# Nanobody variants against the sulfur reduction protein DsrE

Target, archaeal DsrE: MTKLLYVIISGQEAEEKFDIALISAIRMVENKRVEKMKILFFGRSELLVARATGDRAEKIRKLIQLGVIDSACTMVAKNFNIEEELKVRGVPLEGYGTRLATLLDEGYVPLSF

Starting nanobody (the binder), numbered sequentially like the target: EVQLVESGGGLVQAGGSLRLSCAASGRTDSIVMMGWFRQAPGKERTFVARIIWVNDNTYYADSVKGRFTISRDNAKNTVYLQMNSLKPEDTAIYYCAADVLGASNPFFDYWGQGTQVTVSS

Modelled complex:
């Protein structure tokens, strides 16, 4: 079975794409369609995570419970001044390039949103 | 519903240590993460530390990093805050908080009653 990596980049300019990525990730894990799942947030998607309310916040909370959120990019979070918001919410900050390379080396198949 | 009960607060001299505990009960299978916040007299409640339940990932406020350690008992629904090298500035009411599935707020919807920590010089 596949190790699946979602790289979620879409932000406010493409909120439907962002939200579909969250919905799809939950379904892939709960329906046991993949061996492992990881999510990297990179770019404007990090703002949507930091400012999530309502249903979006609940889905992020669910993904944290499922243990599939790997990290958001530290430099992007700094540039948007949302480091604390992400970390407190349970989204670790890491270097995007380092984490992407590591997950690919571990055999994760990437899909971007 | 989740209920949170803190314990372990008290009076301690500067440089000393205390260990706070927070026992969770009720619908504990819905807990996503737990954490500690504190409120000094006349000030806003501020973040101290949190731990993600599924993988024990931790995060600390800069003011306590290296002095405080958040942990949990894998067999219990209990989170701890080990506070070392205490300073008078750490004097506050310490609140345990939980972020749970189905909560109405964006995060940290459940709070304990608080436990007083007083650090004398």
């Amino acid at each position: 079975m596949t190790k699946l990596l979602y790289v979620i980049i879409s932000g406010q300019e493409a909120e439907e794409k962002f939200d579909i990525a969250l919905i799809s990730a939950i379904r892939m894990v709960e329906n046991k369609r993949v061996e492992k799942m990881k999510i990297l947030f990179f770019g404007r998607s990090e703002l949507l995570v930091a400012r999530a309310t309502g249903d979006r916040a609940e889905k992020i909370r669910k993904l944290i419970q499922l243990g599939v959120i790997d990290s958001a990019c530290t430099m992007v979070a700094k540039n948007f001044n949302i480091e604390e918001e992400l970390k407190v919410r349970g989204v670790p900050l890491e270097g995007y390039g380092t984490r992407l390379a590591t997950l690919l080396d571990e055999g994760y198949v990437p899909l971007s949103f | 519903e989740v209920q949170l009960v803190e314990s372990g607060g008290g009076l301690v001299q500067a440089g000393g240590s205390l260990r706070l505990s927070c026992a969770a009960s009720g619908r504990t299978d819905s807990i996503v993460m737990m954490g500690w916040f504190r409120q000094a007299p006349g000030k806003e409640r501020t973040f101290v530390a949190r731990i993600i339940w599924v993988n024990d990932n931790t995060y600390y406020a800069d003011s306590v990093k290296g002095r405080f350690t958040i942990s949990r008992d894998n067999a219990k629904n209990t989170v701890y805050l080990q506070m070392n090298s205490l300073k008078p500035e750490d004097t506050a009411i310490y609140y345990c908080a939980a972020d749970v599935l189905g909560a109405s707020n964006p995060f940290f919807d459940y709070w304990g009653q608080g436990t007083q920590v007083t650090v004398s010089s």

All structures and binding outcomes described here were predicted computationally, not measured.

## CDR3 and the region around target R61

The first variant carried two CDR3 mutations, P106R and F108Y. Binder P106 had a backbone hydrogen bond to target R61, and binder F108 grazed target V88. The predicted verdict was improved binding over the starting design, and the variant became the incumbent. R106 kept the backbone bond, while Y108 packed against V88 and hydrogen-bonded to its backbone. The added hydroxyl plausibly helped, although neither mutation was tested alone.

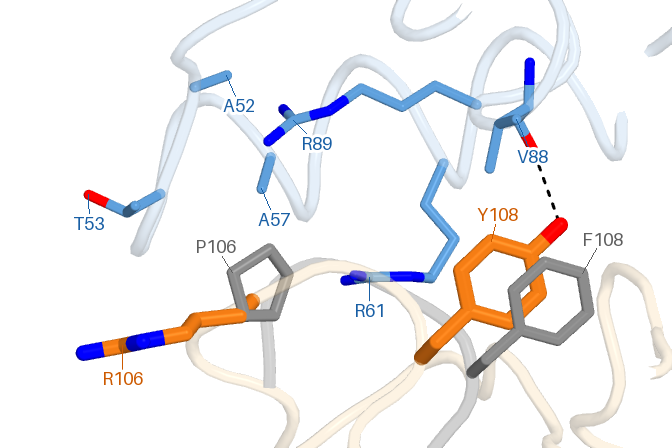
P106R and F108Y near target R61, V88 and R89, with old side chains gray, new ones orange and target residues blue. Dashes in these pictures mark polar contacts in a single prediction; the discussion ignores those that don't recur across predictions.

V100I and L101F altered a marginal CDR3 contact with target R61 and a leucine lying against target R61, K62 and Q65. Applied to the incumbent, the pair was predicted to disfavor binding and was dropped. I100 gained a backbone bond to R61, but F101 exchanged Q65 for target E58. A rigid ring may fit these long side chains less well than leucine.

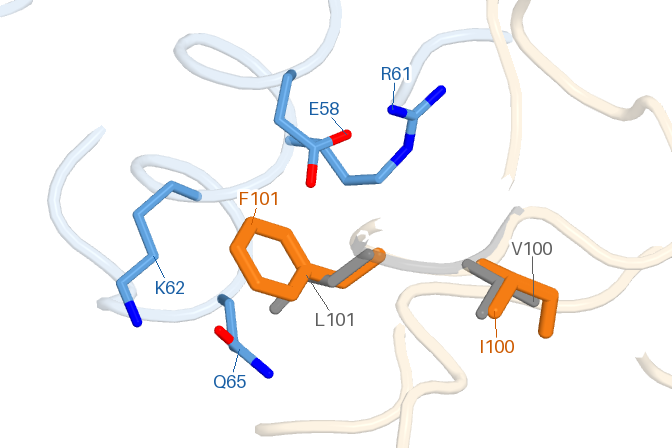
V100I and L101F with target E58, R61, K62 and Q65.

D99L, G102D and R106V replaced binder D99, which formed a salt bridge with target R61, and residues with backbone bonds to target E58 and R61, respectively. Per the model, binding moved sharply downward, and the incumbent stayed. No reliable pose emerged. Removing the salt bridge and placing an acid near E58 were both plausible causes.

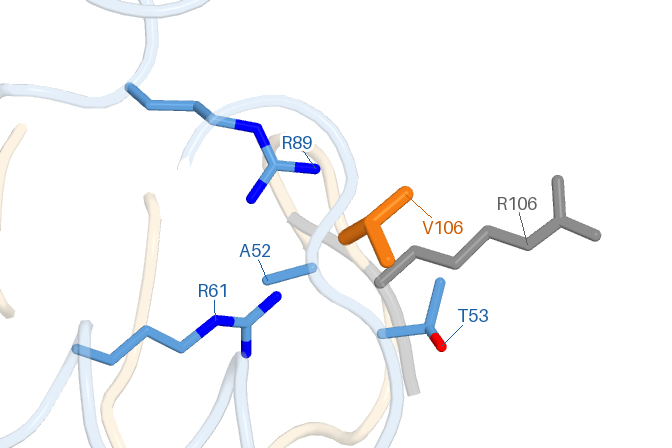
R106V with target A52, T53, R61 and R89.

I52W changed a CDR2 residue packed against target I64 and G90, while D99S changed the partner of target R61. With both introduced, predicted affinity fell steeply, and neither was kept. The complex could not be modelled with confidence. Serine cannot supply aspartate's charge, though the bulky tryptophan may also have contributed.

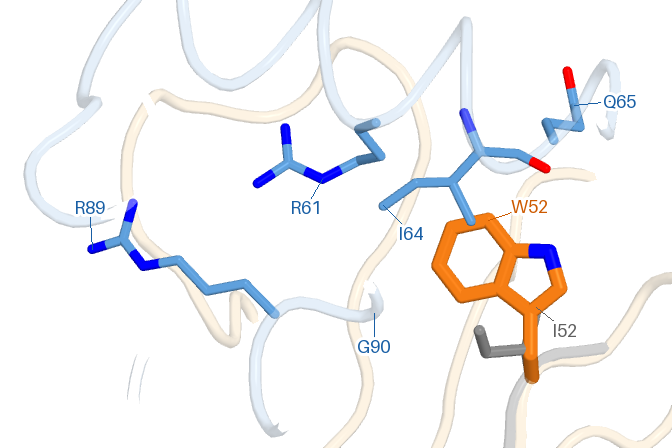
I52W, laid onto the incumbent's pose, with target R61, I64 and G90.

## CDR3 beside target T53 to E58, and supporting positions

M34V altered a CDR1 residue without a steady target contact, and S104G removed a CDR3 side chain that brushed target G54, E58 and R61. The computed verdict was improved binding, making this the incumbent. V34 remained off the interface, and G104 only grazed R61. The contacts did not explain the gain; glycine may have eased the loop's turn.

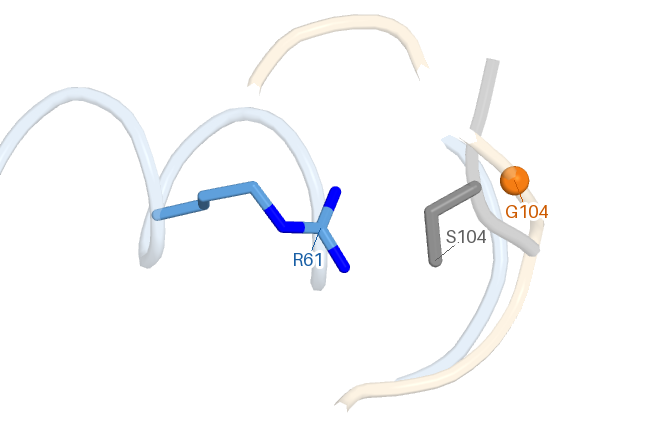
S104G beside target R61.

W53F changed a CDR2 residue with no consistent contact, and R106G changed a residue bonded through its backbone to target R61. Applied to the incumbent, they were binding-neutral in the prediction and were not adopted. G106 retained the bond, and binder V32 and V54 reached target Q65. The arginine side chain therefore appeared dispensable.

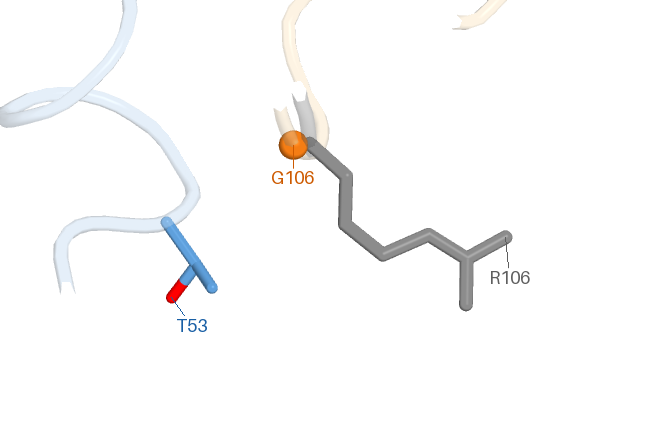
R106G near target T53.

W53F was next combined with N105S and D109G in CDR3. Of the three original residues, only N105 had a steady contact, a backbone-to-backbone bond with target G54. Modelled binding moved upward, and all three mutations entered the incumbent. S105 packed against target T53 and bonded to the G54 backbone, while binder Y59 gained a hydrogen bond to target E84. F53 and G109 made no steady contacts, so the benefit may have been partly indirect.

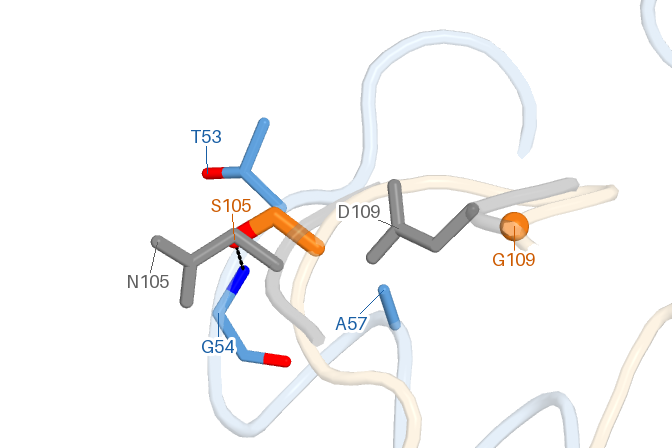
N105S and D109G with target T53, G54 and A57.

## CDR2 and the segment around target K87

I52W was paired with S105E, replacing the binder's contacts with target I64 and G90 and with target T53 and G54, respectively. With these introduced, predicted affinity fell substantially, and the incumbent stood. W52 additionally reached target I69 and P92 and bonded to the G90 backbone, whereas E105 lost the G54 bond. Extra contacts evidently did not ensure a better fit: tryptophan may have crowded the site, or glutamate may have suited the loop poorly.

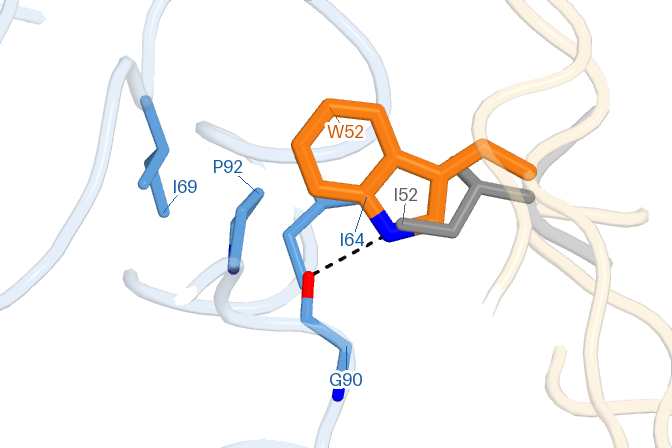
I52W with target I64, I69, G90 and P92.

R50Q, G102A and A103D changed a residue bonded to the target K87 backbone, a glycine bonded to target E58, and an alanine grazing target E58 and R61. The predicted verdict was greatly reduced binding, and the set was discarded. Both bonds survived, but binder Y59 lost target E84 and K87 while gaining P92. Strain at position 102 or repulsion between D103 and E58 could have contributed.

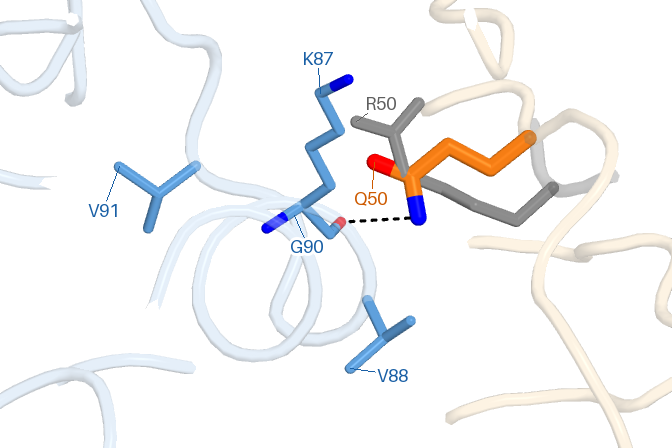
R50Q with target K87, V88, G90 and V91.

Y59T, S105Y and F107L followed. In the binder, Y59 contacted target E84 and K87, S105 contacted target T53 and G54, and F107 lay against target A57 and R89. The combination was computed to be binding-neutral and was not retained. T59 kept only K87, L107 kept only R89, and Y105 packed against T53 and G54. New contacts from binder framework residues F37 and F47 to target V88 and E84, respectively, may have offset the losses.

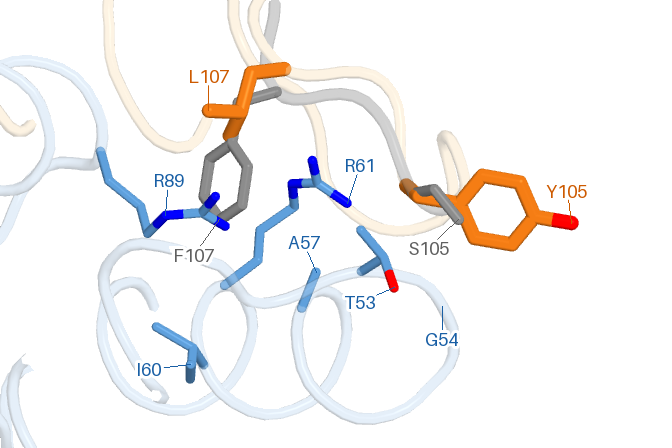
S105Y and F107L with target T53, G54, A57 and R89.

Y59R and S105K placed positive charges where the binder had hydrogen-bonded to target E84 and G54. Per the model, binding moved downward, leaving the incumbent in place. R59 bonded to the target L93 backbone instead of pairing with E84, and K105 kept a backbone bond to G54. Since threonine had also lost E84 without an overall penalty, the added charge or length was a likelier cause.

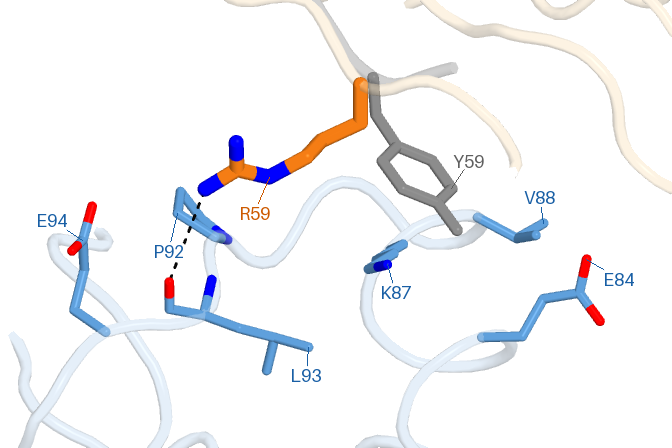
Y59R with target E84, K87 and L93.

## CDR1 and CDR3 across target E58, R61 and R89

M33P replaced a CDR1 methionine resting on target R89 and G90. It came with G104L, at a glycine whose backbone by then bonded to target E58 and R61. With both introduced, predicted affinity dropped sharply, and they were rejected. No dependable pose was obtained. Proline could have distorted CDR1, and leucine could have obstructed the close approach of CDR3.

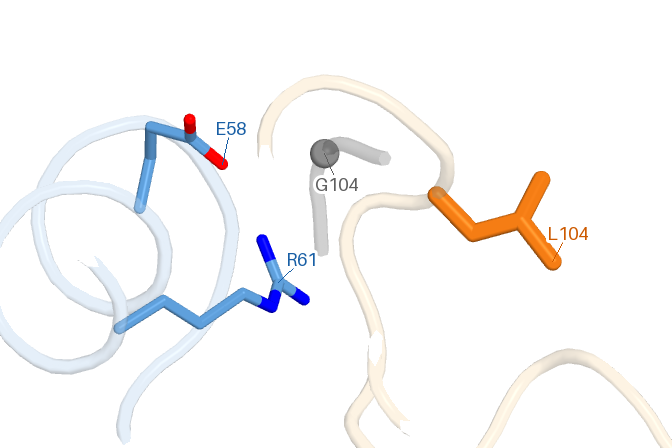
G104L with target E58 and R61.

M33L and D99Y altered the binder's packing against target R89 and G90 and its salt bridge to target R61. The modelled verdict was much weaker binding, so the incumbent remained. The binder had no confident placement. This matched the earlier D99 replacements, although a cost from branching at position 33 could not be excluded.

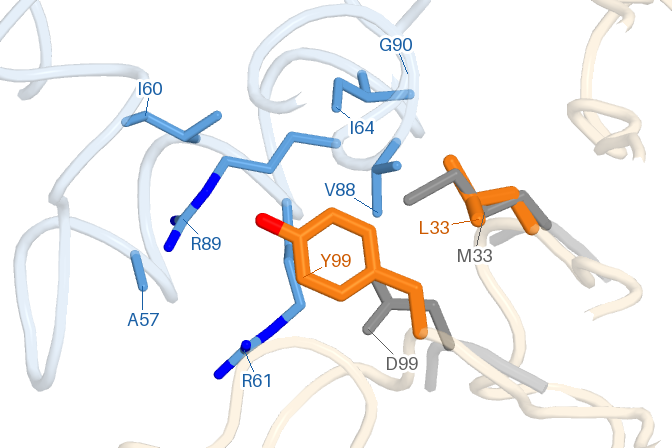
M33L and D99Y with target R61, I64, R89 and G90.

A103S changed a residue that skimmed target E58 and R61, while S105N restored the starting residue beside target T53 and G54. Applied to the incumbent, the pair was predicted to be binding-neutral and was set aside. S103 remained peripheral, N105 bonded to G54 through its backbone, and binder Y59 lost target E84. This suggested that neither serine at 105 nor the E84 bond was essential.

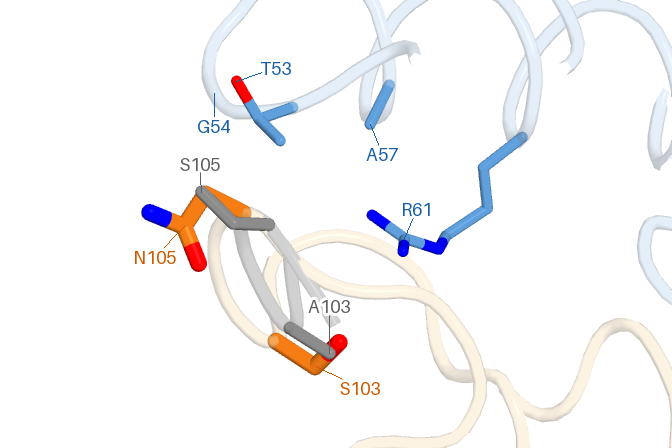
A103S and S105N with target T53, G54, A57 and R61.

V32I enlarged a CDR1 residue touching target R61, I64 and Q65, and F107W enlarged the ring against target A57 and R89. Computed binding moved neither up nor down, and the incumbent was kept. I32 lost R61 while W107 gained it, so the changes may have balanced.

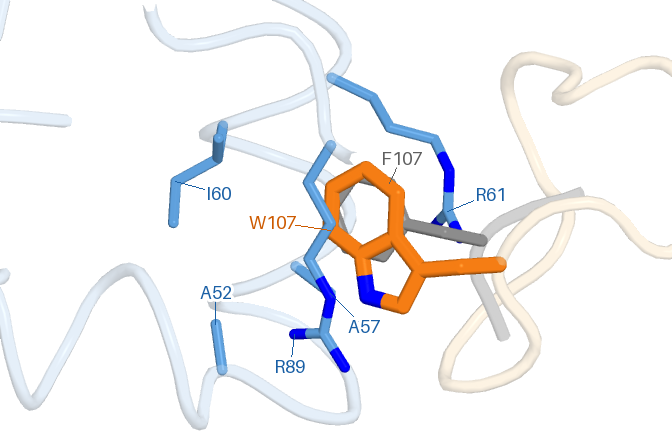
F107W with target A57, R61 and R89.

## Both flanks of the interface

R50Y, Y59W and G102Y put large rings at binder positions hydrogen-bonded to target K87, E84 and E58, respectively. With these introduced, predicted affinity fell markedly, and none was carried forward. Y50 and W59 packed against K87 but lost their hydrogen bonds. Y102 kept its backbone bond, while neighboring L101 lost target R61. Lost polar contacts and crowding of CDR3 were both possible explanations.

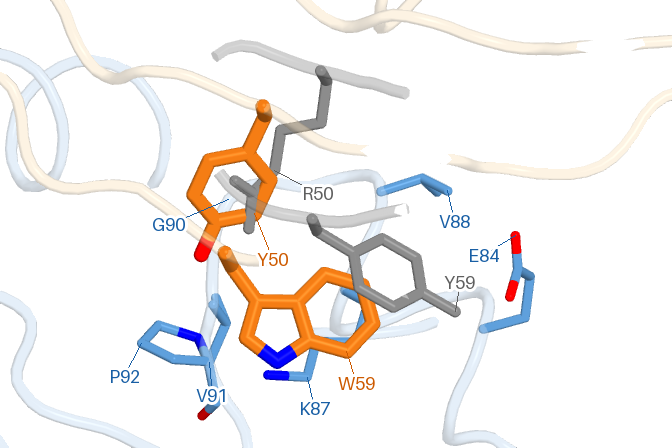
R50Y and Y59W with target E84, K87, V88 and G90.

V32M lengthened the residue against target R61, I64 and Q65, and D99Y replaced the acid paired with R61. The predicted verdict was severely reduced binding, and the incumbent held. The pose was again unresolved. Loss of the salt bridge was the feature shared with the other D99 variants, making it the leading explanation.

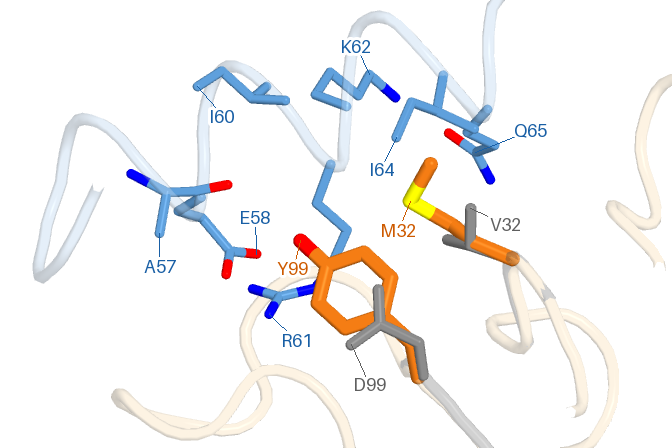
V32M and D99Y, laid onto the incumbent's pose, with target R61, I64 and Q65.

L101R, S105T and F107Y changed CDR3 residues lying, respectively, against target R61, K62 and Q65, against T53 and G54, and against A57 and R89. Together they were expected to disfavor binding and were not adopted. R101 formed a salt bridge with target E58 but came close to the positive K62, which may have outweighed it. T105 and Y107 both reached R61, while binder V100 lost its backbone bond to that residue.

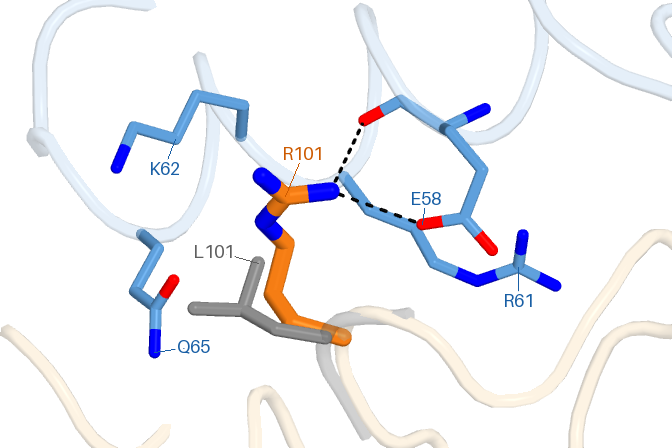
L101R with target E58, R61, K62 and Q65.

## What the target asks of a binder

The best design carried M34V, W53F, S104G, N105S, P106R, F108Y and D109G. It had a confidently modelled interface and was predicted to bind far better than the starting nanobody.

Final sequence: EVQLVESGGGLVQAGGSLRLSCAASGRTDSIVMVGWFRQAPGKERTFVARIIFVNDNTYYADSVKGRFTISRDNAKNTVYLQMNSLKPEDTAIYYCAADVLGAGSRFYGYWGQGTQVTVSS

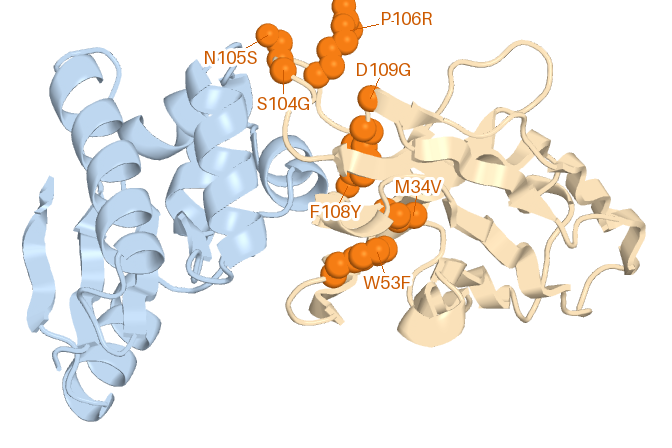
The final complex, with the target pale blue, the binder pale orange and side chains differing from the start as orange spheres.

The predictions favored a binder organized around target R61, with aspartate at binder position 99 and backbone hydrogen bonds from CDR3. Glycines at 102 and 104 suited the approach to target E58, and leucine at 101 suited the side chains of target R61, K62 and Q65. Every variant replacing D99, G102 or G104 fared far worse in the model, although each carried other mutations.

Around this center, the predictions favored moderate hydrophobic side chains at binder positions 32, 33 and 52, facing target I64, R89 and G90. They also favored R50 and Y108, bonded to the backbone of target K87 and V88, respectively. Binder positions 59, 105, 106 and 107 accepted some substitutions with little net change. The changes to avoid, judging from these combined mutations, were loss of the acid at 99, side chains at the two glycines, tryptophan at 52, a ring or positive charge at 101, and long charged residues at 59 or 105.